# Tuning an antibody against a REP-associated tyrosine transposase

A tryptophan on a helix is the landmark of this site on the target, a REP-associated tyrosine transposase from Bacillota. Its broad ring sits one turn from a glycine, just before the helix gives way to a loop. The binder is an antibody Fv, made of a heavy-chain and a light-chain variable domain. All structures and outcomes here come from computation, not from laboratory measurement.

Target sequence: MPREARKKSKTGIYHIIWRGANRQEIFHDNEDWTKFLEILKKYKKNCELIIYAWCLMSNHVHLLIKEGNENISATMKRIGVSYVGYYNWKYRTTGHLFQDRFKSEGIENRKYFLTVVRYIHQNPVKAGMVNQPAEWRWSSYRGY

Starting design: VH: QVQLQQSGPGLVKPSGTLSLTCAVSGASKLGNAFLSWVRQSPGRGLEWIGGIHKRRGINYSPSLKSRVTMSVDQPKNQFSLHLTSVTAADTAVYYCARPVVPNSYWGQGTLVTVSS VL: DIQLTQSPSSLSVSVGDRVTITCRASQAIGGNLAWYQQKPGKAPKLLLYAVDLFGSGVPSRFSGSGSGTDFTLTISSLQPEDFATYYCQHYGQLSFFGGGTKVEIK

Structure prediction before any mutation:
Amino acid sequence: MPREARKKSKTGIYHIIWRGANRQEIFHDNEDWTKFLEILKKYKKNCELIIYAWCLMSNHVHLLIKEGNENISATMKRIGVSYVGYYNWKYRTTGHLFQDRFKSEGIENRKYFLTVVRYIHQNPVKAGMVNQPAEWRWSSYRGY
Amino acid sequence: QVQLQQSGPGLVKPSGTLSLTCAVSGASKLGNAFLSWVRQSPGRGLEWIGGIHKRRGINYSPSLKSRVTMSVDQPKNQFSLHLTSVTAADTAVYYCARPVVPNSYWGQGTLVTVSS
Amino acid sequence: DIQLTQSPSSLSVSVGDRVTITCRASQAIGGNLAWYQQKPGKAPKLLLYAVDLFGSGVPSRFSGSGSGTDFTLTISSLQPEDFATYYCQHYGQLSFFGGGTKVEIK
Repeated sequence: MPREARKKSKTGIYHIIWRGANRQEIFHDNEDWTKFLEILKKYKKNCELIIYAWCLMSNHVHLLIKEGNENISATMKRIGVSYVGYYNWKYRTTGHLFQDRFKSEGIENRKYFLTVVRYIHQNPVKAGMVNQPAEWRWSSYRGY
Repeated sequence: QVQLQQSGPGLVKPSGTLSLTCAVSGASKLGNAFLSWVRQSPGRGLEWIGGIHKRRGINYSPSLKSRVTMSVDQPKNQFSLHLTSVTAADTAVYYCARPVVPNSYWGQGTLVTVSS
Repeated sequence: DIQLTQSPSSLSVSVGDRVTITCRASQAIGGNLAWYQQKPGKAPKLLLYAVDLFGSGVPSRFSGSGSGTDFTLTISSLQPEDFATYYCQHYGQLSFFGGGTKVEIK
């Protein structure tokens, strides 16, 4: 059986969850979180993404984005390759940092879109890392 | 501000031991650093010898593993390379290095000649 | 063991030329690829890591691309200070260097 193709969104908007392999931490210090955001900004510009919301946890990331000039899988691959190259340079590791495939869900209506925004911003609170979303530096909440 | 200063003899007899030391200044303690040795022979280019990392331990090039040891002297802020049973093929310029995002700091290089 | 094959081994170019250097890995290495510049009598200087991330103080005329096994370093408009030898490196728990590419004045 061939692998199942990623379901395409009619709106081009996706909620993405990408985890460290075996739930490993992918960010260890502020430099790591900052580097991922720099890479995300680079590919936002280069691939013409729209980023509606984001949250970086210690062992996974949440993104709510609209694909740009290429399909979402290609863009996420570029982001992943770049961050993993940085991570392996810094920590002298080899191989994959992330699970082979990110999880994605197409966002097809505005009501659900807003639900996902809230979900993304509440992740640090639900994980017990902070008491309020504004306390977590590594999410888009403070820009809202 | 980070500087790597190498020391050690530049002439070693065949079957002897090549020993080099790299002193680090302008940085915090060595225990938190990636530290490596790289050599460059005439006409052959760069060859990684090995590296030391607090969490990853010590790793050596497979081709040199049987003859190489590396160590850290934390009180002196120094790390060292020892290569045993040397031959003329080990004649090279030897560098210590500290790769750090987004830099890589290198020592000045030491030409080591293996000759009778 | 990972073997890195650089091409060309040398090239003669003029100031202002676009320079392209390739590095091919014997097996897939993901994005664990760095580029170094070395001038005679000096230690190597990091140009790029993670394929296309800049080292400190590296001019924007340098760029990197590629993935898997095939990687490219490009100098968009060669400057006099860019005559040097360039090396690719696969890094991780172990490290391996390419054979180098000497960029000479024509």

Residues are numbered sequentially along each chain, without an antibody numbering scheme. At the start, heavy-chain Pro99 and Val101 and light-chain Leu46, Tyr49 and Tyr91 surround the tryptophan, target Trp89. Both chains also reach the target loop that begins at Arg92. Each trial is compared with the baseline, the best design up to that point.

Trial 1. What happens with isoleucine in place of light-chain Tyr91? This CDR-L3 tyrosine hydrogen-bonds to the backbone of target Gly85 and rests against target Asn88 and Trp89. Result: The mutation is predicted to be severely damaging, and the baseline stays. No reliable binding arrangement emerges, so the reason must be inferred: isoleucine has neither the flat ring for packing nor the hydroxyl for the hydrogen bond.

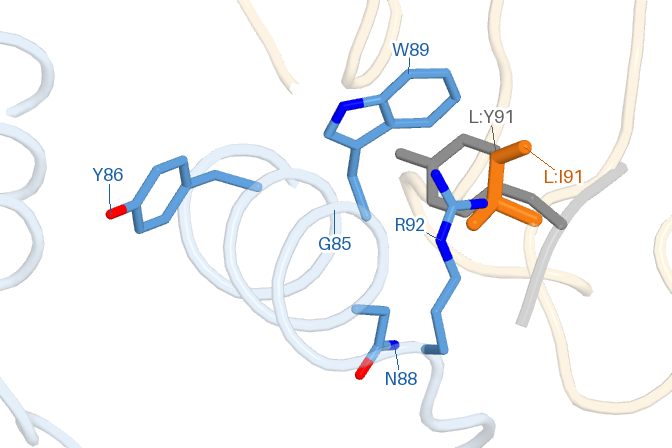
Isoleucine (orange) in place of light-chain Tyr91 (gray), overlaid on the baseline pose, with target Gly85, Asn88 and Trp89 among the residues in blue. Only one of the repeated predictions is pictured each time, with dashes for its possible hydrogen bonds; the text counts only contacts that most of the models share.

Trial 2. What about methionine in place of light-chain Tyr49, together with leucine in place of light-chain Tyr91? Both tyrosines touch target Trp89, and Tyr49, a framework residue, also meets target Tyr86. Result: The modelled interaction gets much weaker, and the pair is dropped. The complex is too uncertain to read contacts from. Losing two rings beside the tryptophan is a plausible cause, though the mutations cannot be judged separately.

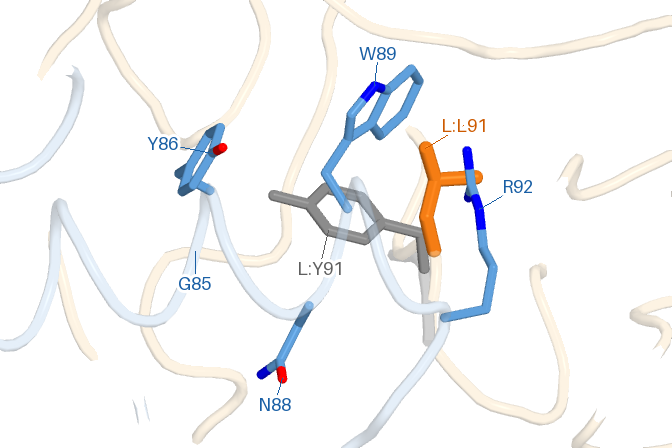
Leucine in place of light-chain Tyr91, overlaid on the baseline pose beside target Gly85, Asn88 and Trp89.

Trial 3. How does the design respond to isoleucine in place of light-chain Ala50? This CDR-L2 alanine lies against target Gly85. Result: The change is predicted to be highly damaging, with no dependable placement of the antibody, so alanine stays. Glycine has no side chain and lets a partner come very close to the helix. A methyl group probably fits where branched isoleucine cannot.

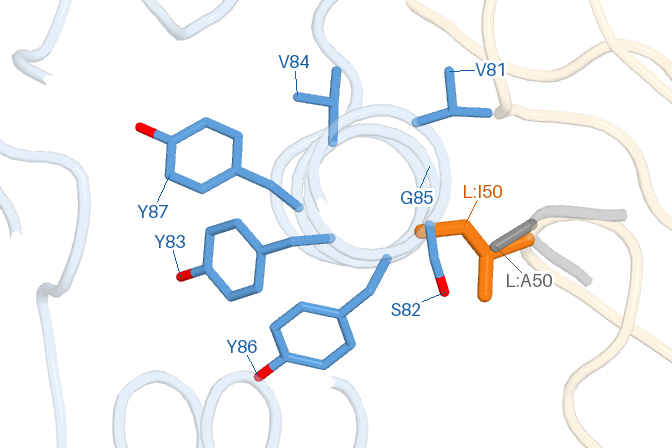
Isoleucine in place of light-chain Ala50, overlaid on the baseline pose along target Val81 to Tyr87.

Trial 4. What does tryptophan do in place of light-chain Tyr91? It brings a different aromatic ring to the position that touches target Gly85, Asn88 and Trp89. Result: A far weaker modelled interaction leaves the baseline unchanged. The variant's pose is uncertain, but aromatic character alone appears insufficient. Tryptophan is bulkier and carries its hydrogen-bond donor in a different place.

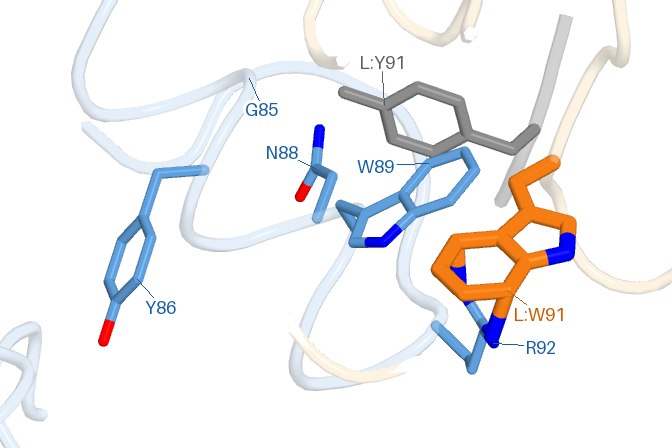
Tryptophan in place of light-chain Tyr91, near target Gly85, Asn88 and Trp89.

Trial 5. How does lysine fare in place of light-chain Tyr91? A flexible, charged side chain replaces the ring that lies on target Asn88 and Trp89. Result: Lysine is predicted to be very damaging and is discarded, with no trustworthy pose to inspect. Its amine could in principle bond to a backbone carbonyl, but partly burying a charge while giving up ring packing is likely to be costly.

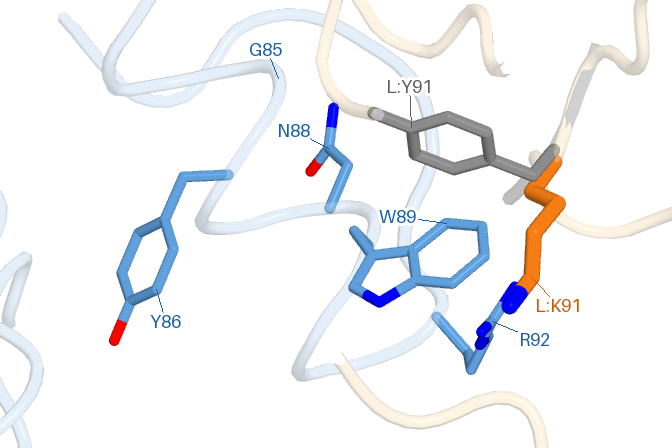
Lysine in place of light-chain Tyr91, overlaid on the baseline pose with target Gly85, Asn88 and Trp89.

Trial 6. What follows from glutamine in place of both heavy-chain Arg56 and light-chain Tyr91? The arginine, in CDR-H2, touches target Thr93, while the tyrosine bonds to target Gly85. Result: The modelled interaction gets far weaker, the docking is unresolved, and neither mutation is kept. Given the earlier trials, losing the tyrosine could account for this by itself, so little can be said about heavy-chain position 56.

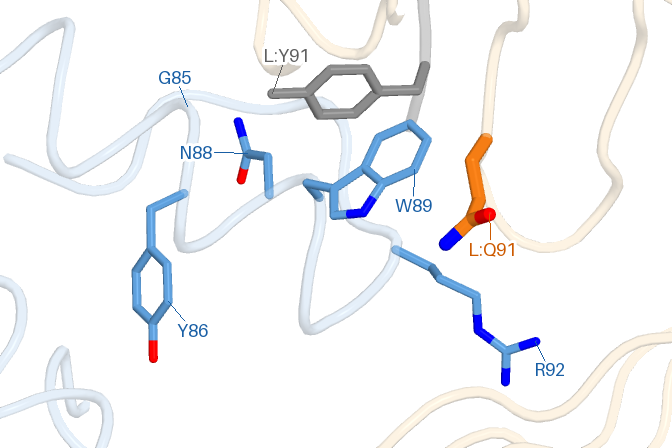
Glutamine in place of light-chain Tyr91, beside target Gly85, Asn88 and Trp89.

Trial 7. What is the effect of tyrosine in place of heavy-chain Phe34? This CDR-H1 ring leans on target Arg92. Result: The mutation is predicted to be advantageous and joins the baseline. Tyrosine leans on the same arginine and shows no new hydrogen bond, so its contacts do not explain the gain. In general, either ring suits arginine's flat, positively charged end.

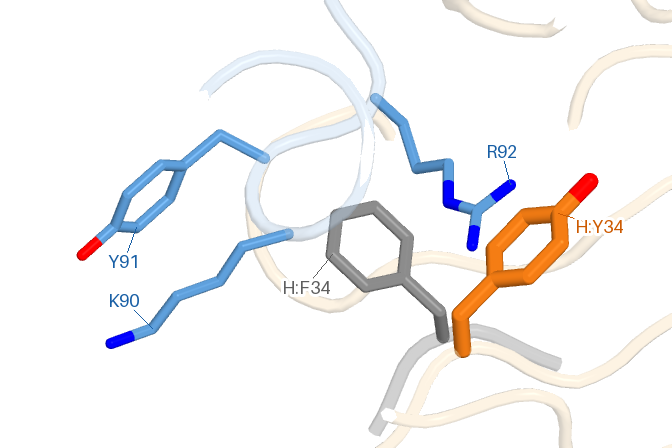
Tyrosine in place of heavy-chain Phe34, with target Lys90, Tyr91 and Arg92.

Trial 8. On this baseline, what comes of tryptophan in place of light-chain Tyr91? The tyrosine now packs against target Gly85 as well as bonding to it, and still contacts target Asn88 and Trp89. Result: Once more the modelled interaction gets much weaker and no pose is convincing, so tyrosine remains. The heavy-chain change apparently does not make this position more accommodating.

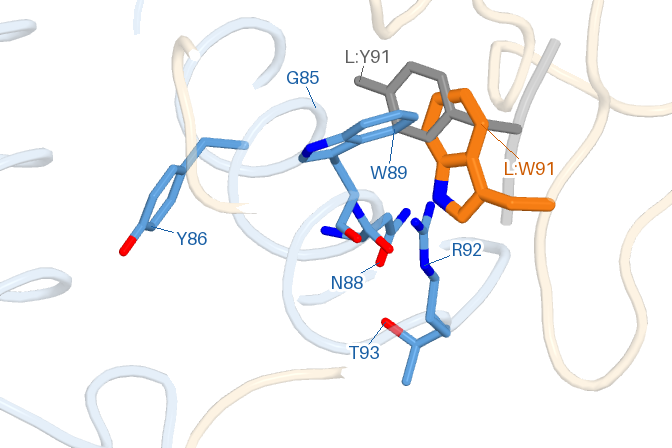
Tryptophan in place of light-chain Tyr91, with target Gly85, Asn88, Trp89 and Thr93.

Trial 9. What happens with serine in place of heavy-chain Arg56? In the baseline, the arginine lies against target Arg92 and Thr93. Result: The modelled interaction gets much stronger, and serine is carried forward. It hydrogen-bonds to the backbone of target Tyr91 and Arg92 while still packing against Arg92. Its neighbor, heavy-chain Arg55, gains packing and a hydrogen bond with target His28, and the backbone of light-chain Gln93 bonds to target Thr94. Some contacts go, including heavy-chain His53 on target Arg92 and the bond from light-chain Asn32 to target Thr93. A short hydroxyl side chain probably suits the loop's accessible backbone, and removing a positive charge beside target Arg92 may also help.

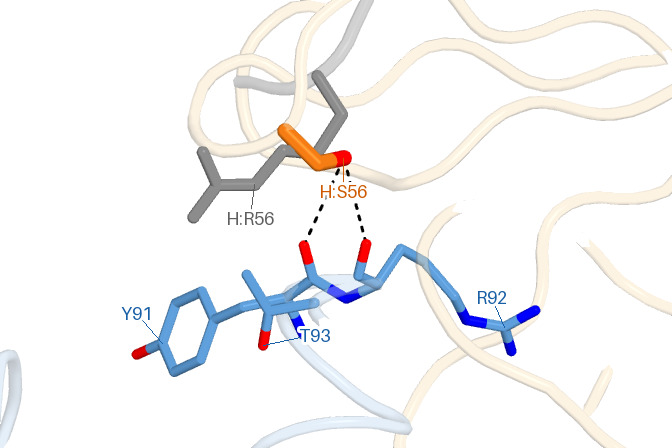
Serine in place of heavy-chain Arg56, beside target Tyr91, Arg92 and Thr93.

Trial 10. What about phenylalanine in place of light-chain Ala34? This CDR-L1 alanine only grazes target Trp89. Result: Phenylalanine is predicted to be strongly damaging and is not kept. The antibody has no well-defined placement. Most likely the space around the tryptophan is already too full for another ring.

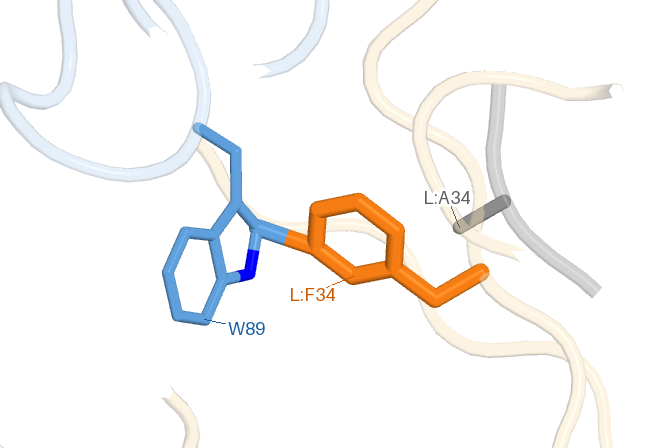
Phenylalanine in place of light-chain Ala34, next to target Trp89.

Trial 11. How do leucine in place of heavy-chain Tyr34 and alanine in place of heavy-chain Ser56 act together? Both old residues touch target Arg92, and the serine bonds to the target backbone. Result: The modelled interaction gets weaker, so the baseline holds. Leucine still meets target Arg92, but alanine makes only glancing contact and lacks serine's hydrogen bonds. Heavy-chain Arg55 loses its bond to target His28, although heavy-chain His53 and light-chain Asn32 recover the contacts lost in trial 9. The missing serine hydroxyl is a likely contributor, and the missing ring may matter too.

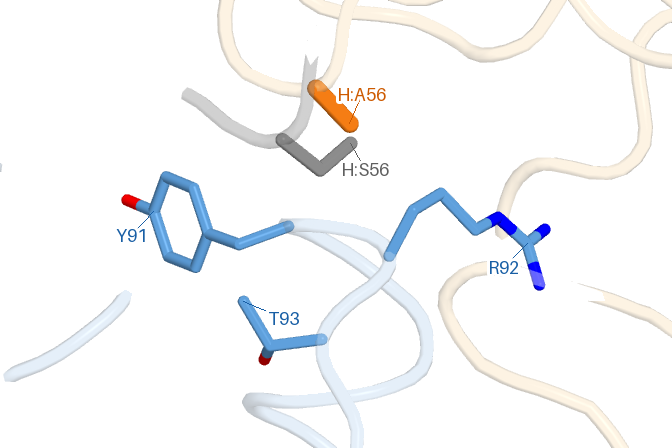
Alanine in place of heavy-chain Ser56, with target Tyr91, Arg92 and Thr93.

Trial 12. What comes of tryptophan in place of heavy-chain Tyr34, with glutamine in place of light-chain Tyr91? The first tyrosine contacts target Arg92, the second target Gly85, Asn88 and Trp89. Result: The pair is predicted to be severely damaging, gives no credible complex, and is set aside. As in trial 6, the light-chain mutation may be enough to explain this, leaving the heavy-chain tryptophan's effect unknown.

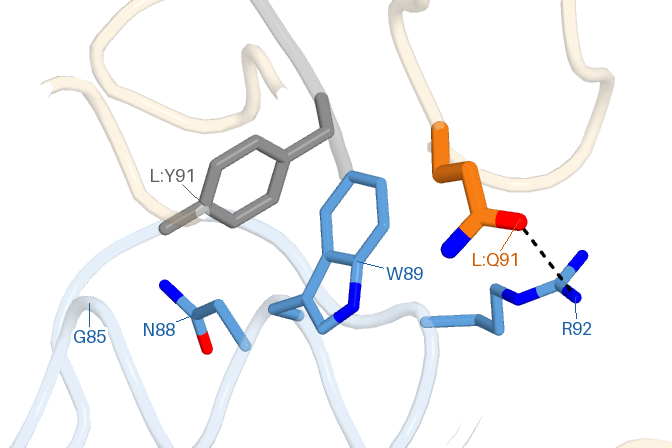
Glutamine in place of light-chain Tyr91, among target Gly85, Asn88, Trp89 and Arg92.

Trial 13. What do threonine in place of heavy-chain Pro99 and phenylalanine in place of light-chain Leu53 do? The CDR-H3 proline rests on target Trp89, while the CDR-L2 leucine merely brushes target Ile39, Lys42, Ser82 and Tyr86. Result: Together they are predicted to be advantageous, and both enter the baseline. Threonine keeps the tryptophan contact, phenylalanine settles against target Lys35 and Ile39, and heavy-chain Val101 gains contact with target Lys90. The larger ring plausibly reaches a nonpolar patch formed by the isoleucine and the lysine's carbon chain, but neither mutation can be credited alone.

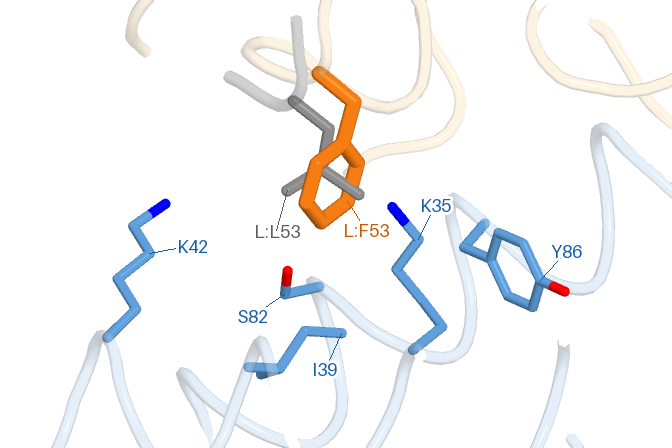
Phenylalanine in place of light-chain Leu53, with target Lys35, Ile39, Lys42, Ser82 and Tyr86.

Trial 14. How does histidine fare in place of light-chain Asn32? This CDR-L1 asparagine hydrogen-bonds to target Asn88. Result: Histidine is predicted to be damaging, and asparagine stays. The histidine keeps a bond to Asn88 and even adds packing there, so the local contacts do not explain the decline. The cost may be indirect, since light-chain Gln93 trades its backbone hydrogen bond to target Thr94 for simple packing.

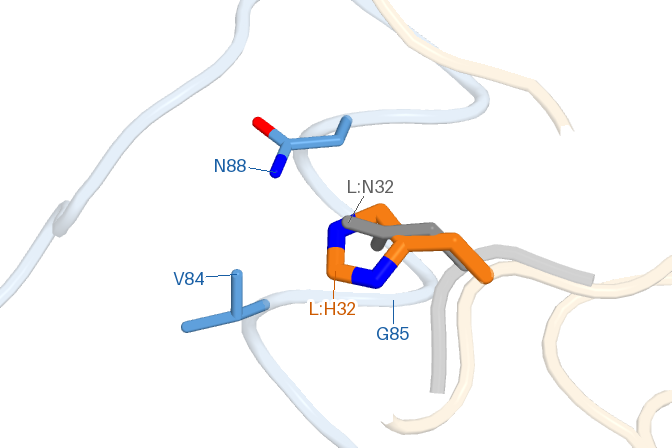
Histidine in place of light-chain Asn32, near target Val84, Gly85 and Asn88.

Trial 15. What is the effect of leucine in place of light-chain Tyr49? In the baseline, this tyrosine sits against target Trp89. Result: The modelled interaction gets weaker, and the tyrosine is retained. Leucine still touches the tryptophan, and contacts appear elsewhere, such as heavy-chain Val101 on target Tyr86, but light-chain Phe53 loses target Lys35. A broad ring may cover the tryptophan better than an aliphatic side chain, which would also fit trial 2.

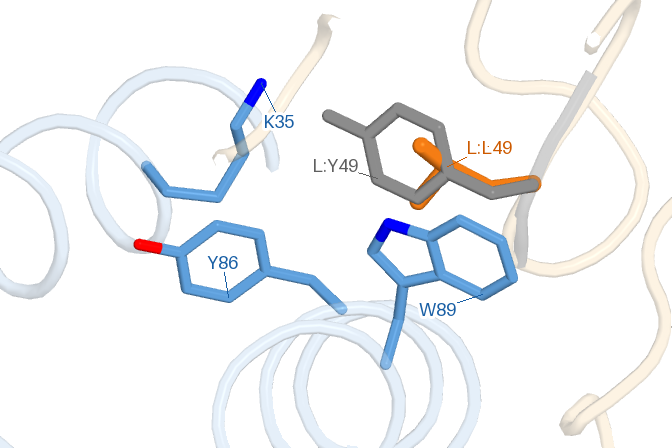
Leucine in place of light-chain Tyr49, with target Lys35, Tyr86 and Trp89.

Trial 16. What happens with valine in place of heavy-chain Lys29 and serine in place of heavy-chain Gly31? Neither CDR-H1 residue is in consistent contact with the target. Result: The pair is predicted to be tolerated, with essentially no change, and the baseline is kept. The new side chains form no lasting contacts either, which probably explains the indifference.

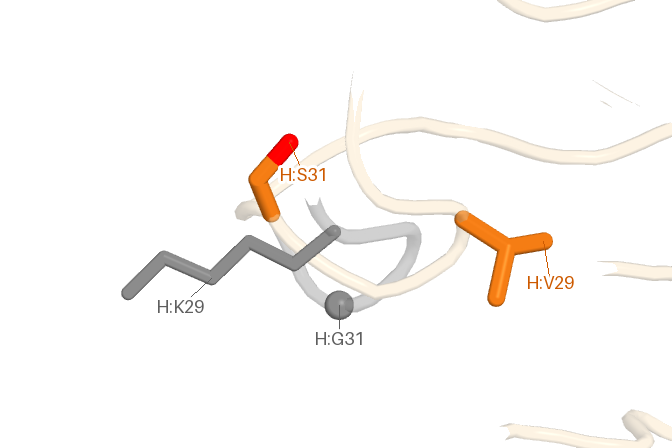
Valine and serine in place of heavy-chain Lys29 and Gly31, with the baseline overlaid on the variant's pose and no target residue near enough to draw.

The best design overall comes from trial 13. It carries heavy-chain Tyr34, Ser56 and Thr99 and light-chain Phe53, and its modelled interaction is much stronger than that of the starting design.

Final design: VH: QVQLQQSGPGLVKPSGTLSLTCAVSGASKLGNAYLSWVRQSPGRGLEWIGGIHKRSGINYSPSLKSRVTMSVDQPKNQFSLHLTSVTAADTAVYYCARTVVPNSYWGQGTLVTVSS VL: DIQLTQSPSSLSVSVGDRVTITCRASQAIGGNLAWYQQKPGKAPKLLLYAVDFFGSGVPSRFSGSGSGTDFTLTISSLQPEDFATYYCQHYGQLSFFGGGTKVEIK

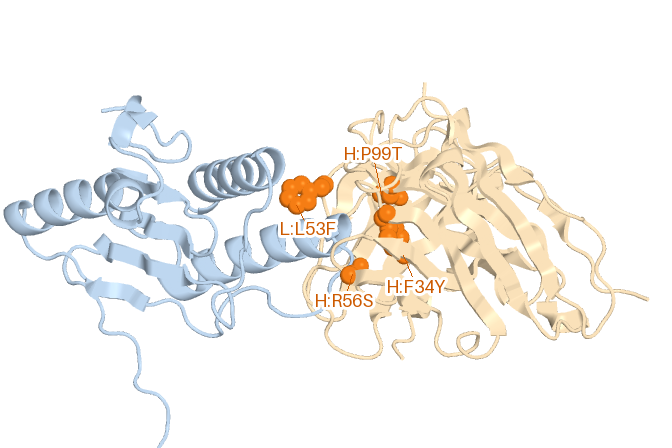
The whole final complex, with the target in pale blue, the antibody in pale orange and the side chains that differ from the start as orange spheres.

So what does this target want from a binder? The predictions favor a close-fitting cradle for target Trp89, built from light-chain Ala34, Leu46, Tyr49 and Tyr91 and heavy-chain Thr99. Light-chain position 91 calls for tyrosine, which combines ring packing with a hydrogen bond to the backbone of target Gly85. Tyrosine is also preferred to leucine at light-chain position 49.

Around target Arg92, the predictions favor tyrosine at heavy-chain position 34 and a small, backbone-bonding serine at heavy-chain position 56, with light-chain Gln93 holding the loop through its own backbone. Elsewhere, light-chain Asn32 bonds to target Asn88, and light-chain Asp52, never varied here, forms a salt bridge with target Lys42. Light-chain Phe53 on target Lys35 and Ile39 is favored, at least alongside heavy-chain Thr99.

Above all, the predictions argue against replacing light-chain Tyr91 or putting bulky side chains in place of light-chain Ala34 and Ala50. They also disfavor arginine at heavy-chain position 56 and, less sharply, histidine at light-chain position 32.